Target, the CENP-V/GFA domain-containing protein from Alphaproteobacteria (possibly one domain of a longer chain): MDKIYEGGCRCGAVRYKVEGAPQIVGLCHCAECRKETGSAFLHYADWPMDRFSVEGRYETYDGRSFCPRCGGTLFHLSEEESRAEIAIASLDAAPSAFTPHREGWIKRRESWLTACPEAEQFKEDPV

Starting binder, a 79-residue helical minibinder: LTLEEAERKLRRLRWLLEFADDISTRSMWRVLRSYARADPDMRRIYEEVREKYGKGGRKTALIGIKRLIKFLEREIREQ

Modelled complex:
Amino acid sequence: MDKIYEGGCRCGAVRYKVEGAPQIVGLCHCAECRKETGSAFLHYADWPMDRFSVEGRYETYDGRSFCPRCGGTLFHLSEEESRAEIAIASLDAAPSAFTPHREGWIKRRESWLTACPEAEQFKEDPV
Amino acid sequence: LTLEEAERKLRRLRWLLEFADDISTRSMWRVLRSYARADPDMRRIYEEVREKYGKGGRKTALIGIKRLIKFLEREIREQ
């Protein structure tokens, strides 16, 4: 039996669960990720779609899903790839258990941030 | 597709192209798929680009963005 992780938006209108270990955990410093989050980077992890469930009404802009009531940034769902990419900051538990294995677009990393020690570093897209 | 929607989408695609050196390939494909889902003409262009140039990757995404820009410019001109 795999552990269940819960998360959601700030107001509670959108709630989700993911089960088991993620396939990938990373950071992305690209310009879109910064705009999506309003943060210096996106901390994300990918689960298979069949390990993800959600309740409540969310909206989606260019693939990024968010709560229309409170604005909370949540996940990106890809039916084509059968994958749910979770914005890790939207999980209930903090700090999270999900240490990045890779960092993408490090050419855009803010100068005051240091590399995650155990993560593979990619100047642009991870390969 | 209204004039307002076409203009907004054109502005977004031009931004992606202008700042392509700062934007991940995944993000480009997310925009392309979103536009293809929302409009049958953009879906046709999306499918044609993937058939001719490959189903993924950065080069194909940029070609798709450029093709959608040309399509939207024509739509705005003809409205």
């Amino acid at each position: 039996m795999d552990k269940i992780y819960e998360g959601g938006c700030r107001c509670g209108a959108v709630r989700y669960k993911v089960e088991g270990a993620p396939q990938i955990v990373g950071l992305c410093h690209c310009a879109e990720c910064r705009k999506e989050t309003g943060s210096a980077f996106l901390h994300y992890a990918d689960w298979p779609m069949d390990r993800f469930s959600v309740e409540g009404r969310y909206e989606t802009y260019d693939g990024r899903s968010f709560c229309p009531r409170c604005g909370g940034t949540l996940f990106h769902l890809s039916e084509e790839e059968s994958r749910a990419e979770i914005a890790i900051a939207s999980l209930d538990a903090a700090p999270s258990a999900f240490t990045p294995h890779r960092e993408g677009w490090i050419k855009r990393r803010e100068s005051w941030l240091t590399a995650c020690p155990e993560a593979e570093q990619f100047k642009e897209d991870p390969v | 597709l209204t004039l307002e929607e076409a203009e907004r989408k054109l502005r977004r695609l031009r931004w992606l192209l202008e700042f392509a050196d700062d934007i991940s390939t995944r993000s480009m494909w997310r925009v392309l798929r979103s536009y293809a889902r929302a409009d049958p003409d953009m879906r046709r262009i999306y499918e044609e680009v993937r058939e001719k140039y490959g189903k993924g990757g950065r080069k194909t995404a940029l070609i798709g963005i450029k093709r959608l820009i040309k399509f939207l410019e024509r739509e705005i001109r003809e409205q």

No laboratory measurements lie behind this account; the structures and the binding outcomes are all computational predictions.

The modelled site on the target is strongly charged. Acidic residues (E32, E36, D46, D62, E80, E81, E85, D125) lie among basic ones (K35, R64, R83, R102, K107, R108), with a few aromatic or partly nonpolar surfaces between them, notably Y44, Y61, H76 and W105.

The starting binder meets this site mainly with helix 1, the loop after it, and helix 2. In helix 1, R12 forms salt bridges with target E32 and D62, while W15 lies against E32 and K35. In the loop, D22 pairs with target R108 and S24 sits against C30 and W105. In helix 2, T25 hydrogen-bonds to D125, R26 and R30 both reach E85, and V31 and S34 meet D62. From helix 4, R58 contacts W105 and D125. This binder is the first template, and each variant is compared with the best design so far.

## Variant 1: T2S

The substitution is T to S at position 2, in a loop near the start of the binder. T2 has no lasting contact with the target.

The calculation sees practically no difference, and the template stays as it is. S2 also makes no contact. A few arginines elsewhere shift their modelled contacts, but predicted binding does not follow. The likely reason is simple: a small polar residue replaces another, away from the interface.

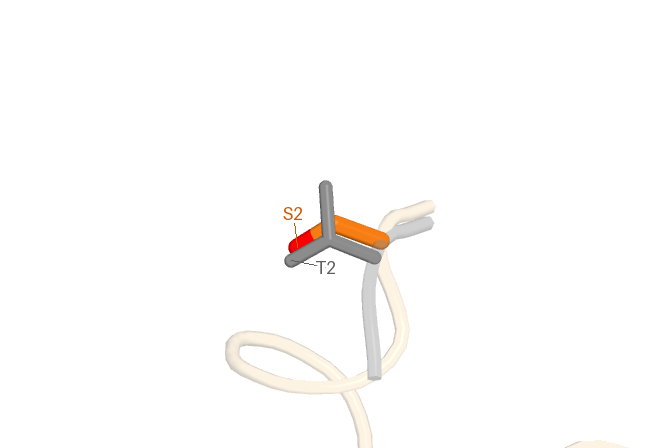
Close-up of T2S, with the old side chain in gray and the new one in orange; no target residue, which would be blue, is close enough to be drawn. Only one of the repeated predictions is pictured each time, with dashes for its possible hydrogen bonds; some don't hold up in repeat predictions, and the text doesn't count them.

## Variant 2: E18R

Here E becomes R at position 18 in helix 1, reversing the charge. E18 does not engage the target.

Predicted binding is essentially unchanged, so the substitution is not carried forward. R18 finds no partner either. Binder R50 gains a modelled salt bridge with target E80, without a visible benefit. Even a full charge reversal probably matters little where no target group is near enough to respond.

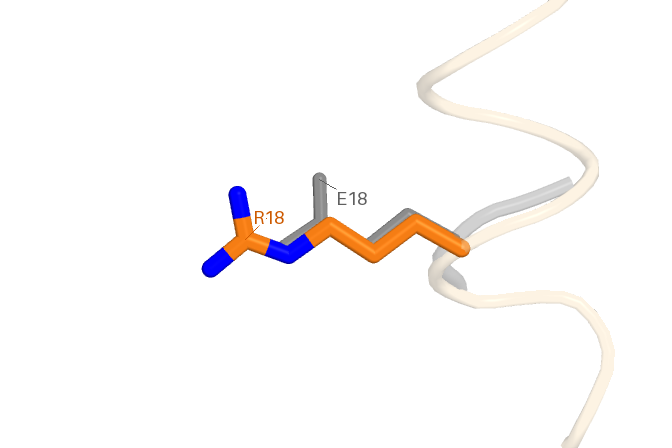
Close-up of E18R, where no target residue is close enough to be drawn.

## Variant 3: R26E

This variant changes R to E at position 26 in helix 2, another charge reversal. R26 forms a salt bridge with target E85 but also lies near the like-charged R83 and R102.

The calculation favors the substitution, and E26 enters the template. The new acid pairs with target R83, though it now sits close to the acids E81 and E85. This part of the target carries both charges, which may be why an acid can replace a base here and still find a partner.

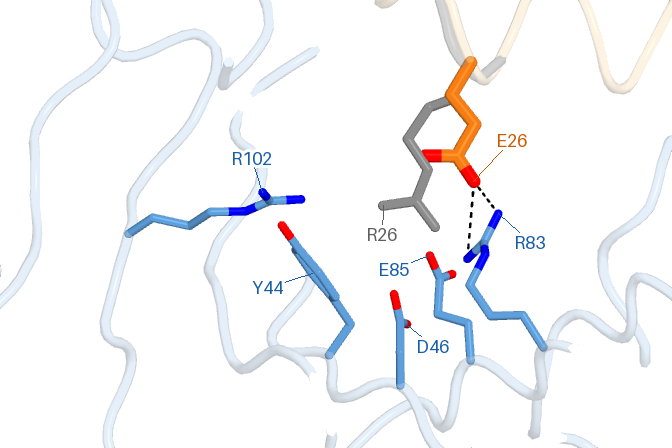
Close-up of R26E, with target residues Y44, D46, R83, E85 and R102.

## Variant 4: W15E, E26R and R33H

Three substitutions come together: W to E at position 15 in helix 1, and E to R at position 26 and R to H at position 33, both in helix 2. W15 covers part of target E32 and K35, E26 pairs with R83, and R33 only grazes E80.

Predicted binding is far weaker, and the template is kept. E15 loses the tryptophan's contacts. R26 regains E85 and adds D46 and Y44, while H33 touches the target only lightly. Placing an acid near target E32 is a plausible part of the problem, but the three effects cannot be separated.

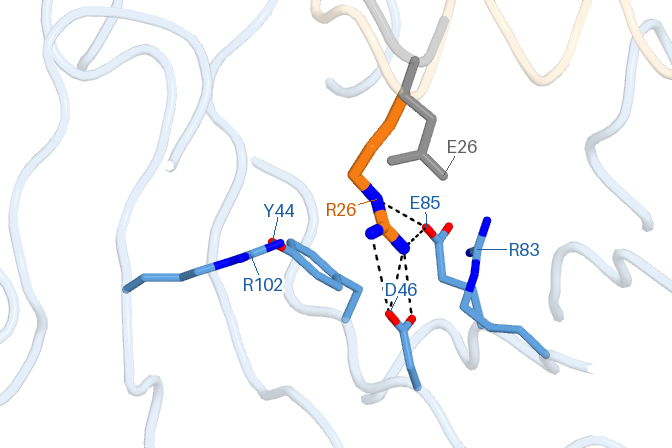
Close-up of E26R, with target residues Y44, D46, R83, E85 and R102.

## Variant 5: A20I

At position 20, in the loop after helix 1, A becomes I. A20 just reaches the edge of target W105.

The two designs come out about level, and A20 remains in the template. I20 has no more than the same marginal contact with W105. The added nonpolar bulk apparently finds little target surface to cover.

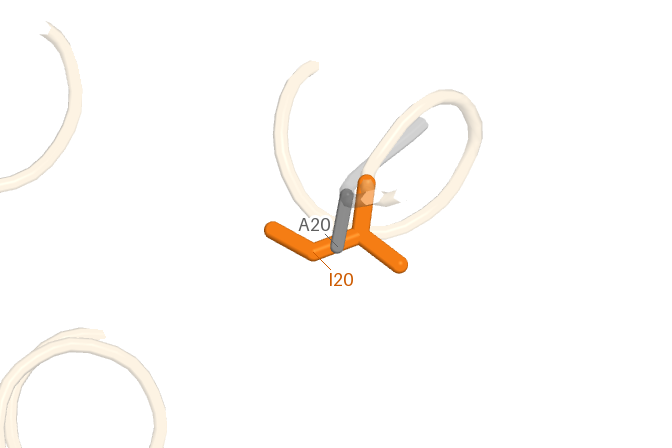
Close-up of A20I, where no target residue is close enough to be drawn.

## Variant 6: R12H

The substitution is R to H at position 12 in helix 1. R12 forms salt bridges with target E32 and D62, and also hydrogen-bonds to Y61 and lies against it.

The calculation strongly disfavors histidine, so R12 stays. The model no longer places the binder reliably, and the new contacts cannot be read. Histidine is shorter than arginine and largely uncharged at neutral pH, so it is probably a poor substitute between two acids.

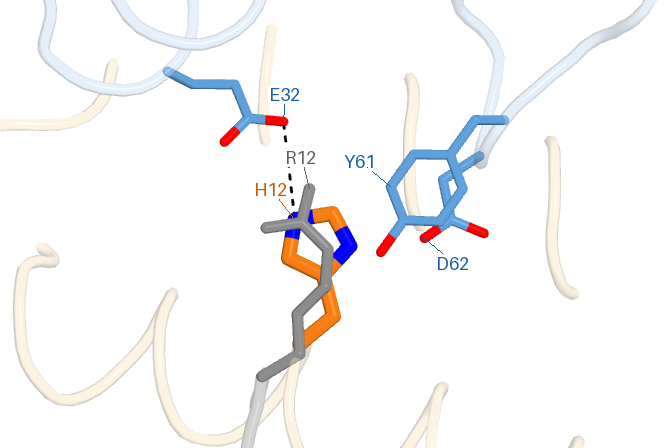
Close-up of R12H, with target residues E32, Y61 and D62.

## Variant 7: S24Y, E26W and V31R

Three positions change at once: S to Y at 24 in the loop, and E to W at 26 and V to R at 31 in helix 2. S24 rests against target C30 and W105, E26 pairs with R83, and V31 lies against D62.

Predicted binding is far weaker, and none of the three is kept. The binder's placement is too uncertain for its contacts to be interpreted. Two of the substitutions add large aromatic groups, so crowding is possible, but the result cannot be assigned to any one of them.

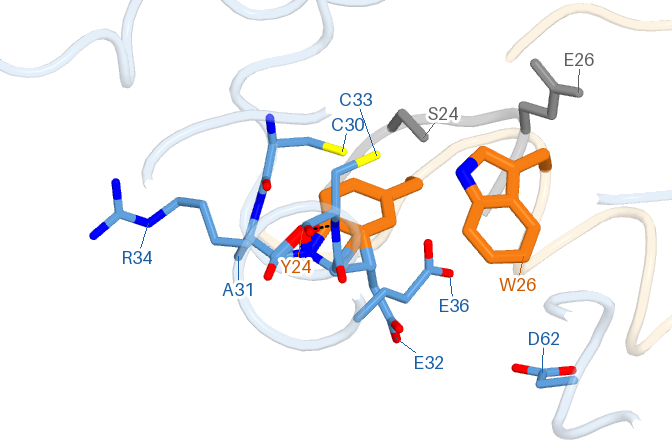
Close-up of S24Y and E26W, with target residues C30, A31, E32, C33, R34, E36 and D62.

## Variant 8: S24E

S24 changes alone this time, to E. The serine is a small polar residue tucked against target C30 and W105.

Glutamate is disfavored by the calculation, and S24 stays in the template. E24 still touches C30 and W105, but its negative charge now lies near target D125. Repulsion between the two acids is the likely cost.

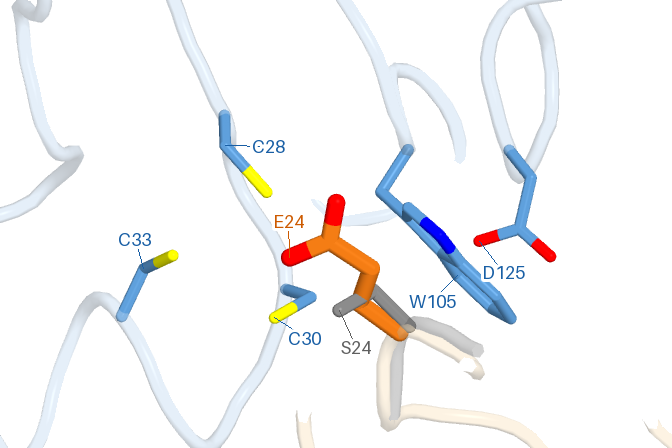
Close-up of S24E, with target residues C28, C30, C33, W105 and D125.

## Variant 9: S24T, R30M and Y46F

This variant combines S to T at position 24, R to M at position 30 in helix 2, and Y to F at position 46 in helix 3. S24 meets C30 and W105. R30 forms a salt bridge with target E85 and lies against H76, with R64 and R83 nearby. Y46 has no lasting contact.

Predicted binding is weaker, and the template does not change. T24 keeps the serine's contacts, and F46 remains without any. M30 lies against G63, R64 and H76 but has no charge to offer E85. That loss is a reasonable suspect, though the combination does not prove it.

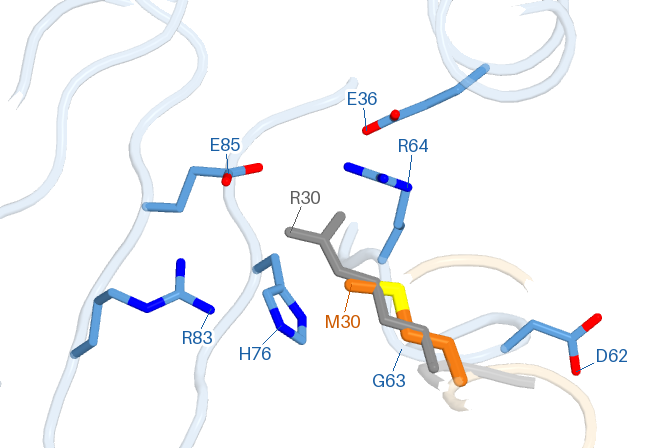
Close-up of R30M, with target residues E36, D62, G63, R64, H76, R83 and E85.

## Variant 10: E26R, S27A and I76V

The substitutions are E to R at position 26 and S to A at position 27, both in helix 2, and I to V at position 76 in helix 4. E26 pairs with target R83, S27 lies against E32, and I76 is away from the target.

The calculation favors the trio, and all three join the template. R26 now bridges D46 and E85 and covers part of Y44, despite the nearby R83 and R102. A27 keeps the contact with E32, and V76 makes none. The added acidic partner for R26 may help, but the credit belongs to the set.

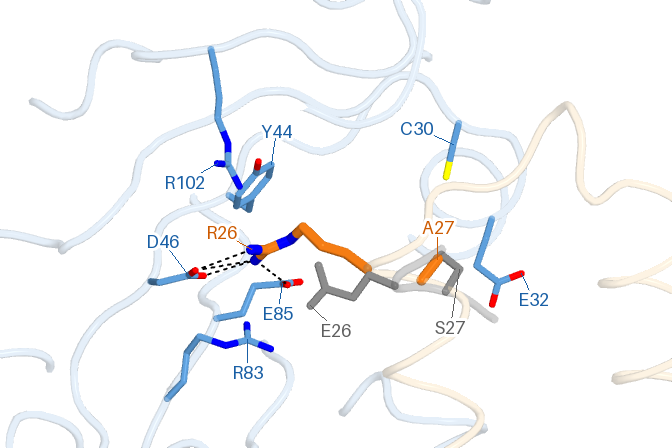
Close-up of E26R and S27A, with target residues C30, E32, Y44, D46, R83, E85 and R102.

## Variant 11: R26L

Position 26 changes again, from R to L. R26 bridges target D46 and E85 and lies against Y44.

Predicted binding is weaker with leucine, so arginine is retained. L26 merely brushes E85. A nonpolar side chain cannot form a salt bridge, which probably explains the loss in this highly charged corner.

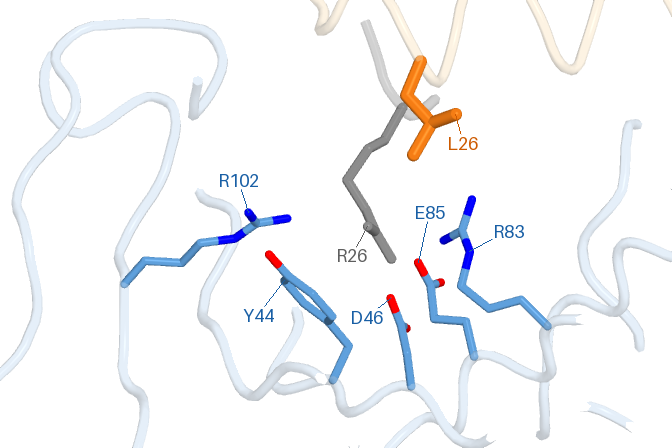
Close-up of R26L, with target residues Y44, D46, R83, E85 and R102.

## Variant 12: G64V

In helix 4, G becomes V at position 64. G64 does not contact the target.

The calculation favors valine, which becomes part of the template. V64 makes no contact either, so the interface does not explain the gain. Glycine is the more flexible residue, and valine may steady the helix, but that is only an inference.

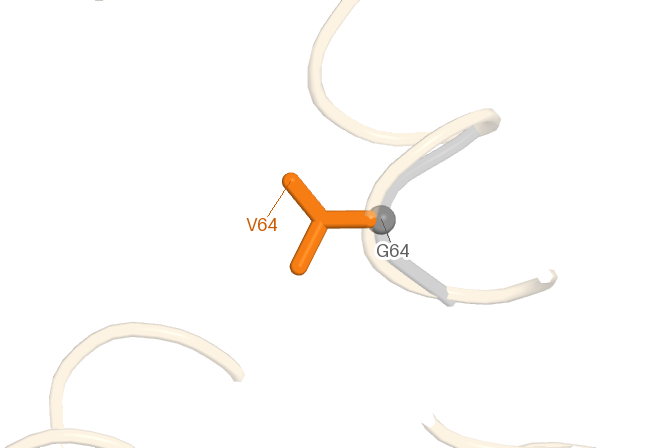
Close-up of G64V, where no target residue is close enough to be drawn.

## Variant 13: Y35F

The substitution is Y to F at position 35 in helix 2, which removes one hydroxyl group. Y35 lies against target D62 and hydrogen-bonds to it.

Predicted binding holds steady, and Y35 remains. F35 keeps the contact with D62 but not the hydrogen bond. That bond seems to add little, perhaps because D62 has other polar partners on the binder.

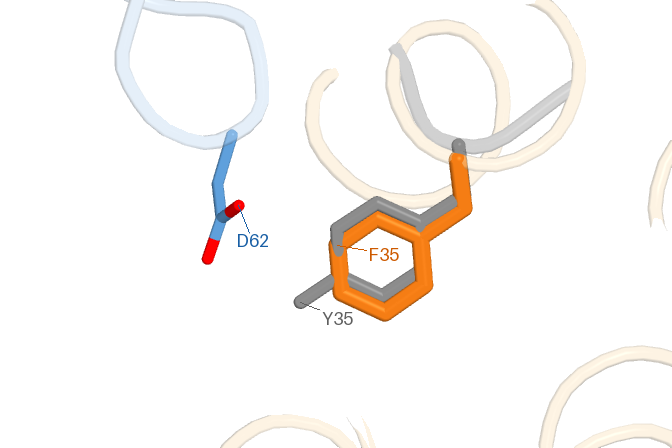
Close-up of Y35F, with target residue D62.

## Variant 14: V31A

V becomes A at position 31 in helix 2, a cut in size without a change in charge. V31 lies against target D62.

The calculation disfavors alanine by a large margin, and V31 stays. A31 still touches D62 and even gains a backbone-to-backbone hydrogen bond with it. Elsewhere, however, binder R8 loses its contacts with Y61 and D62. The smaller side chain may fit this spot less well, though the local contacts alone do not account for so large a drop.

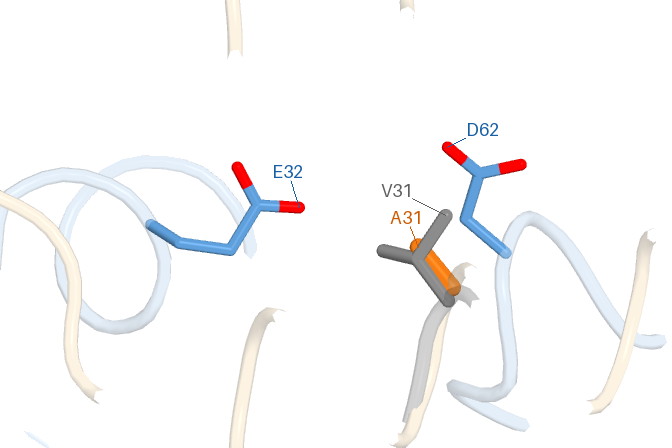
Close-up of V31A, with target residues E32 and D62.

## Variant 15: R8H

The substitution is R to H at position 8 in helix 1. R8 hydrogen-bonds to target Y61, lies against it, and forms a salt bridge with D62.

The variant and the template are nearly level, so R8 is kept. H8 retains both contacts with Y61 but loses the salt bridge. Binder R12, still paired with D62, also gains a hydrogen bond to Y61, which may compensate.

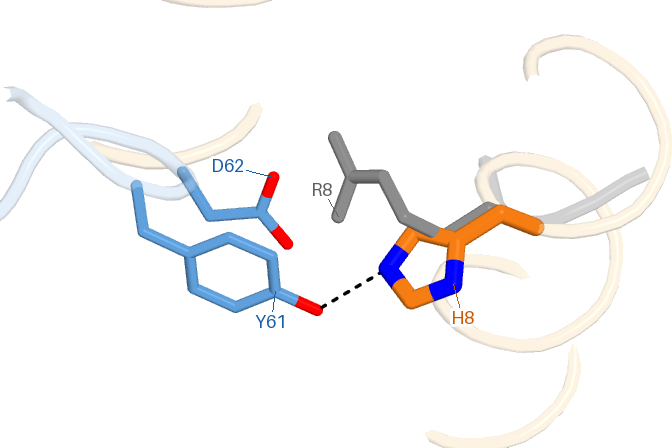
Close-up of R8H, with target residues Y61 and D62.

## Variant 16: R30L

At position 30 in helix 2, R becomes L. R30 bridges target E36 and E85 and lies against R64 and H76.

Predicted binding is far weaker, and the arginine is retained. L30 keeps only the contact with H76, and binder R8 again loses Y61 and D62. A nonpolar side chain leaves two target acids without their partner, the likeliest source of the loss.

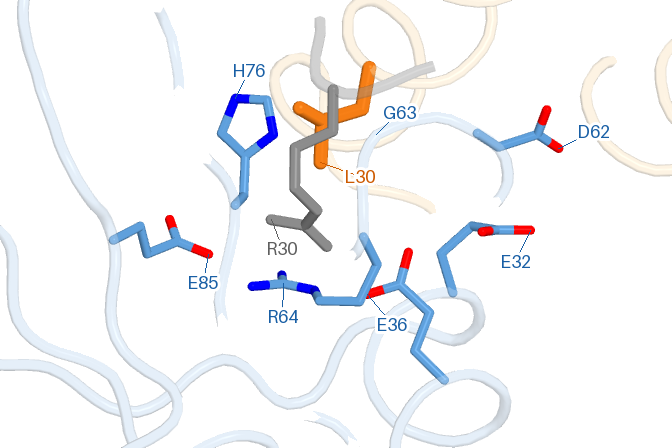
Close-up of R30L, with target residues E32, E36, D62, G63, R64, H76 and E85.

## Variant 17: T25I

T becomes I at position 25, at the start of helix 2. T25 hydrogen-bonds to target D125 through both its backbone and its side chain.

Isoleucine is disfavored by the calculation, so T25 stays. I25 keeps the backbone hydrogen bond and touches D125, but its side chain cannot hydrogen-bond. Losing that polar group beside an acid probably weakens the predicted interface.

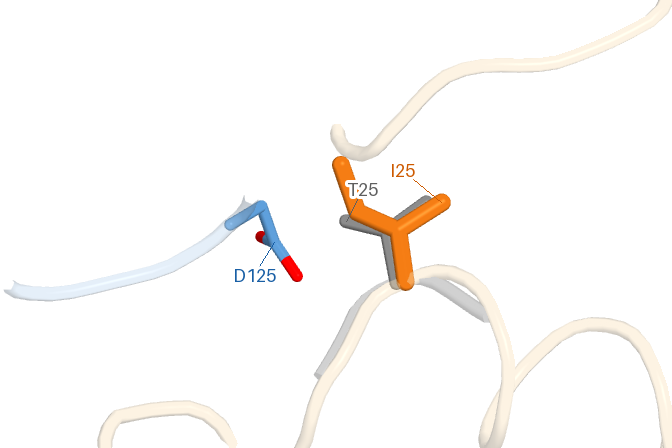
Close-up of T25I, with target residue D125.

## Variant 18: D21G

In the loop before helix 2, D becomes G at position 21. D21 hydrogen-bonds to target K107 and R108 through its backbone.

There is no meaningful change in predicted binding, and D21 remains in the template. G21 keeps the backbone hydrogen bond to K107 but not the one to R108. Since the backbone does the work here, the side chain appears largely dispensable.

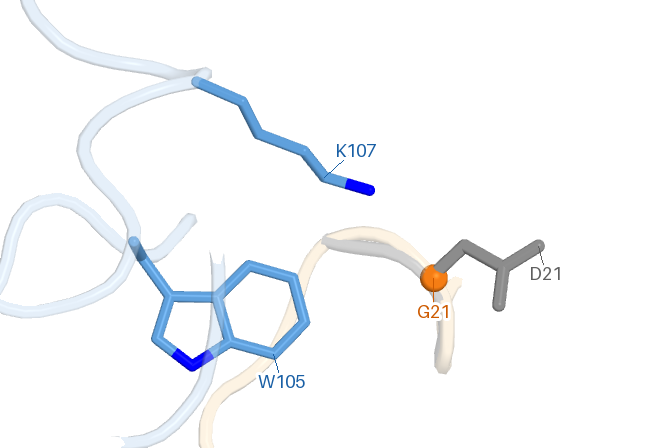
Close-up of D21G, with target residues W105 and K107.

## Variant 19: R8F, L16K and D21N

The three substitutions are R to F at position 8 and L to K at position 16, both in helix 1, and D to N at position 21 in the loop. R8 engages Y61 and D62, L16 only skims E32, and D21 reaches K107 and R108 through its backbone.

Predicted binding is far weaker, and the template stands. The binder's position is not modelled reliably, so no new contacts can be read. F8 can neither hydrogen-bond through its side chain nor pair with D62, but the combination leaves the cause open.

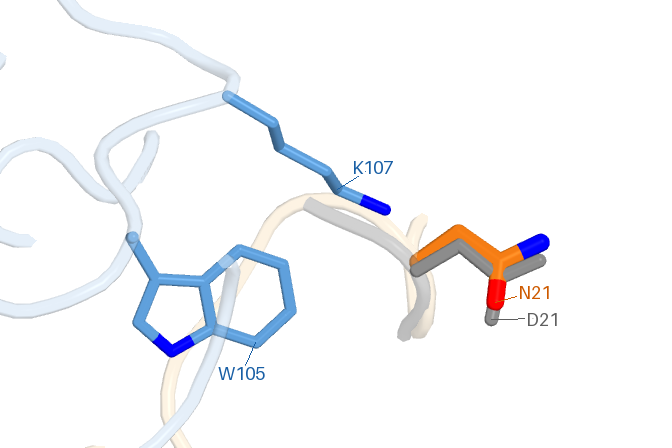
Close-up of D21N, with target residues W105 and K107.

## The best design

The best design overall is the template set by variant 12. It differs from the starting binder by S27A, G64V and I76V, with arginine back at position 26. Its predicted binding is far stronger than the starting binder's, and its interface is modelled with confidence.

Best binder: LTLEEAERKLRRLRWLLEFADDISTRAMWRVLRSYARADPDMRRIYEEVREKYGKGGRKTALIVIKRLIKFLEREVREQ

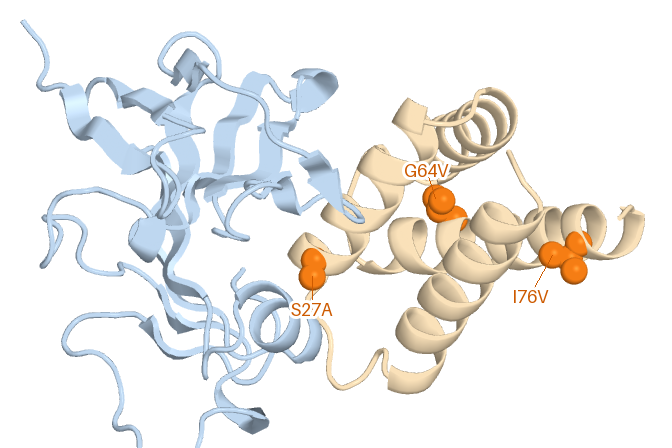
The whole final complex, with the target in pale blue, the binder in pale orange, and the side chains that differ from the start as orange spheres.

## What this target wants from a binder

The predictions favor a binder that answers the target's acids with well-placed arginines. R12, between E32 and D62, and R30, between E36 and E85, are the clearest cases: histidine at 12 and leucine at 30 each cause a large predicted loss. Position 26 also wants a charge. Glutamate and arginine each appear in a favored variant, while leucine is disfavored. Which charge is better remains uncertain, because the later return to arginine came with two other substitutions.

Around these charges, side-chain size and polarity matter. Position 31 favors valine over the smaller alanine. Position 25 favors threonine, whose side chain can hydrogen-bond to D125. Position 24 suits a small, uncharged serine, and an acid there is best avoided because D125 is close. W15 may matter too, but it was replaced only alongside other changes.

Some contacts look more forgiving. Histidine at 8, phenylalanine at 35 and glycine at 21 each leave predicted binding about the same when introduced alone. Away from the interface, positions 2 and 18 show little effect, yet G64V is favored without touching the target. A residue's distance from the interface therefore does not guarantee that it is neutral.

The main things to avoid are nonpolar replacements for arginines that hold target acids, new acids beside D125, and trimming V31. The benefit of S27A and I76V remains provisional, since neither was tested alone.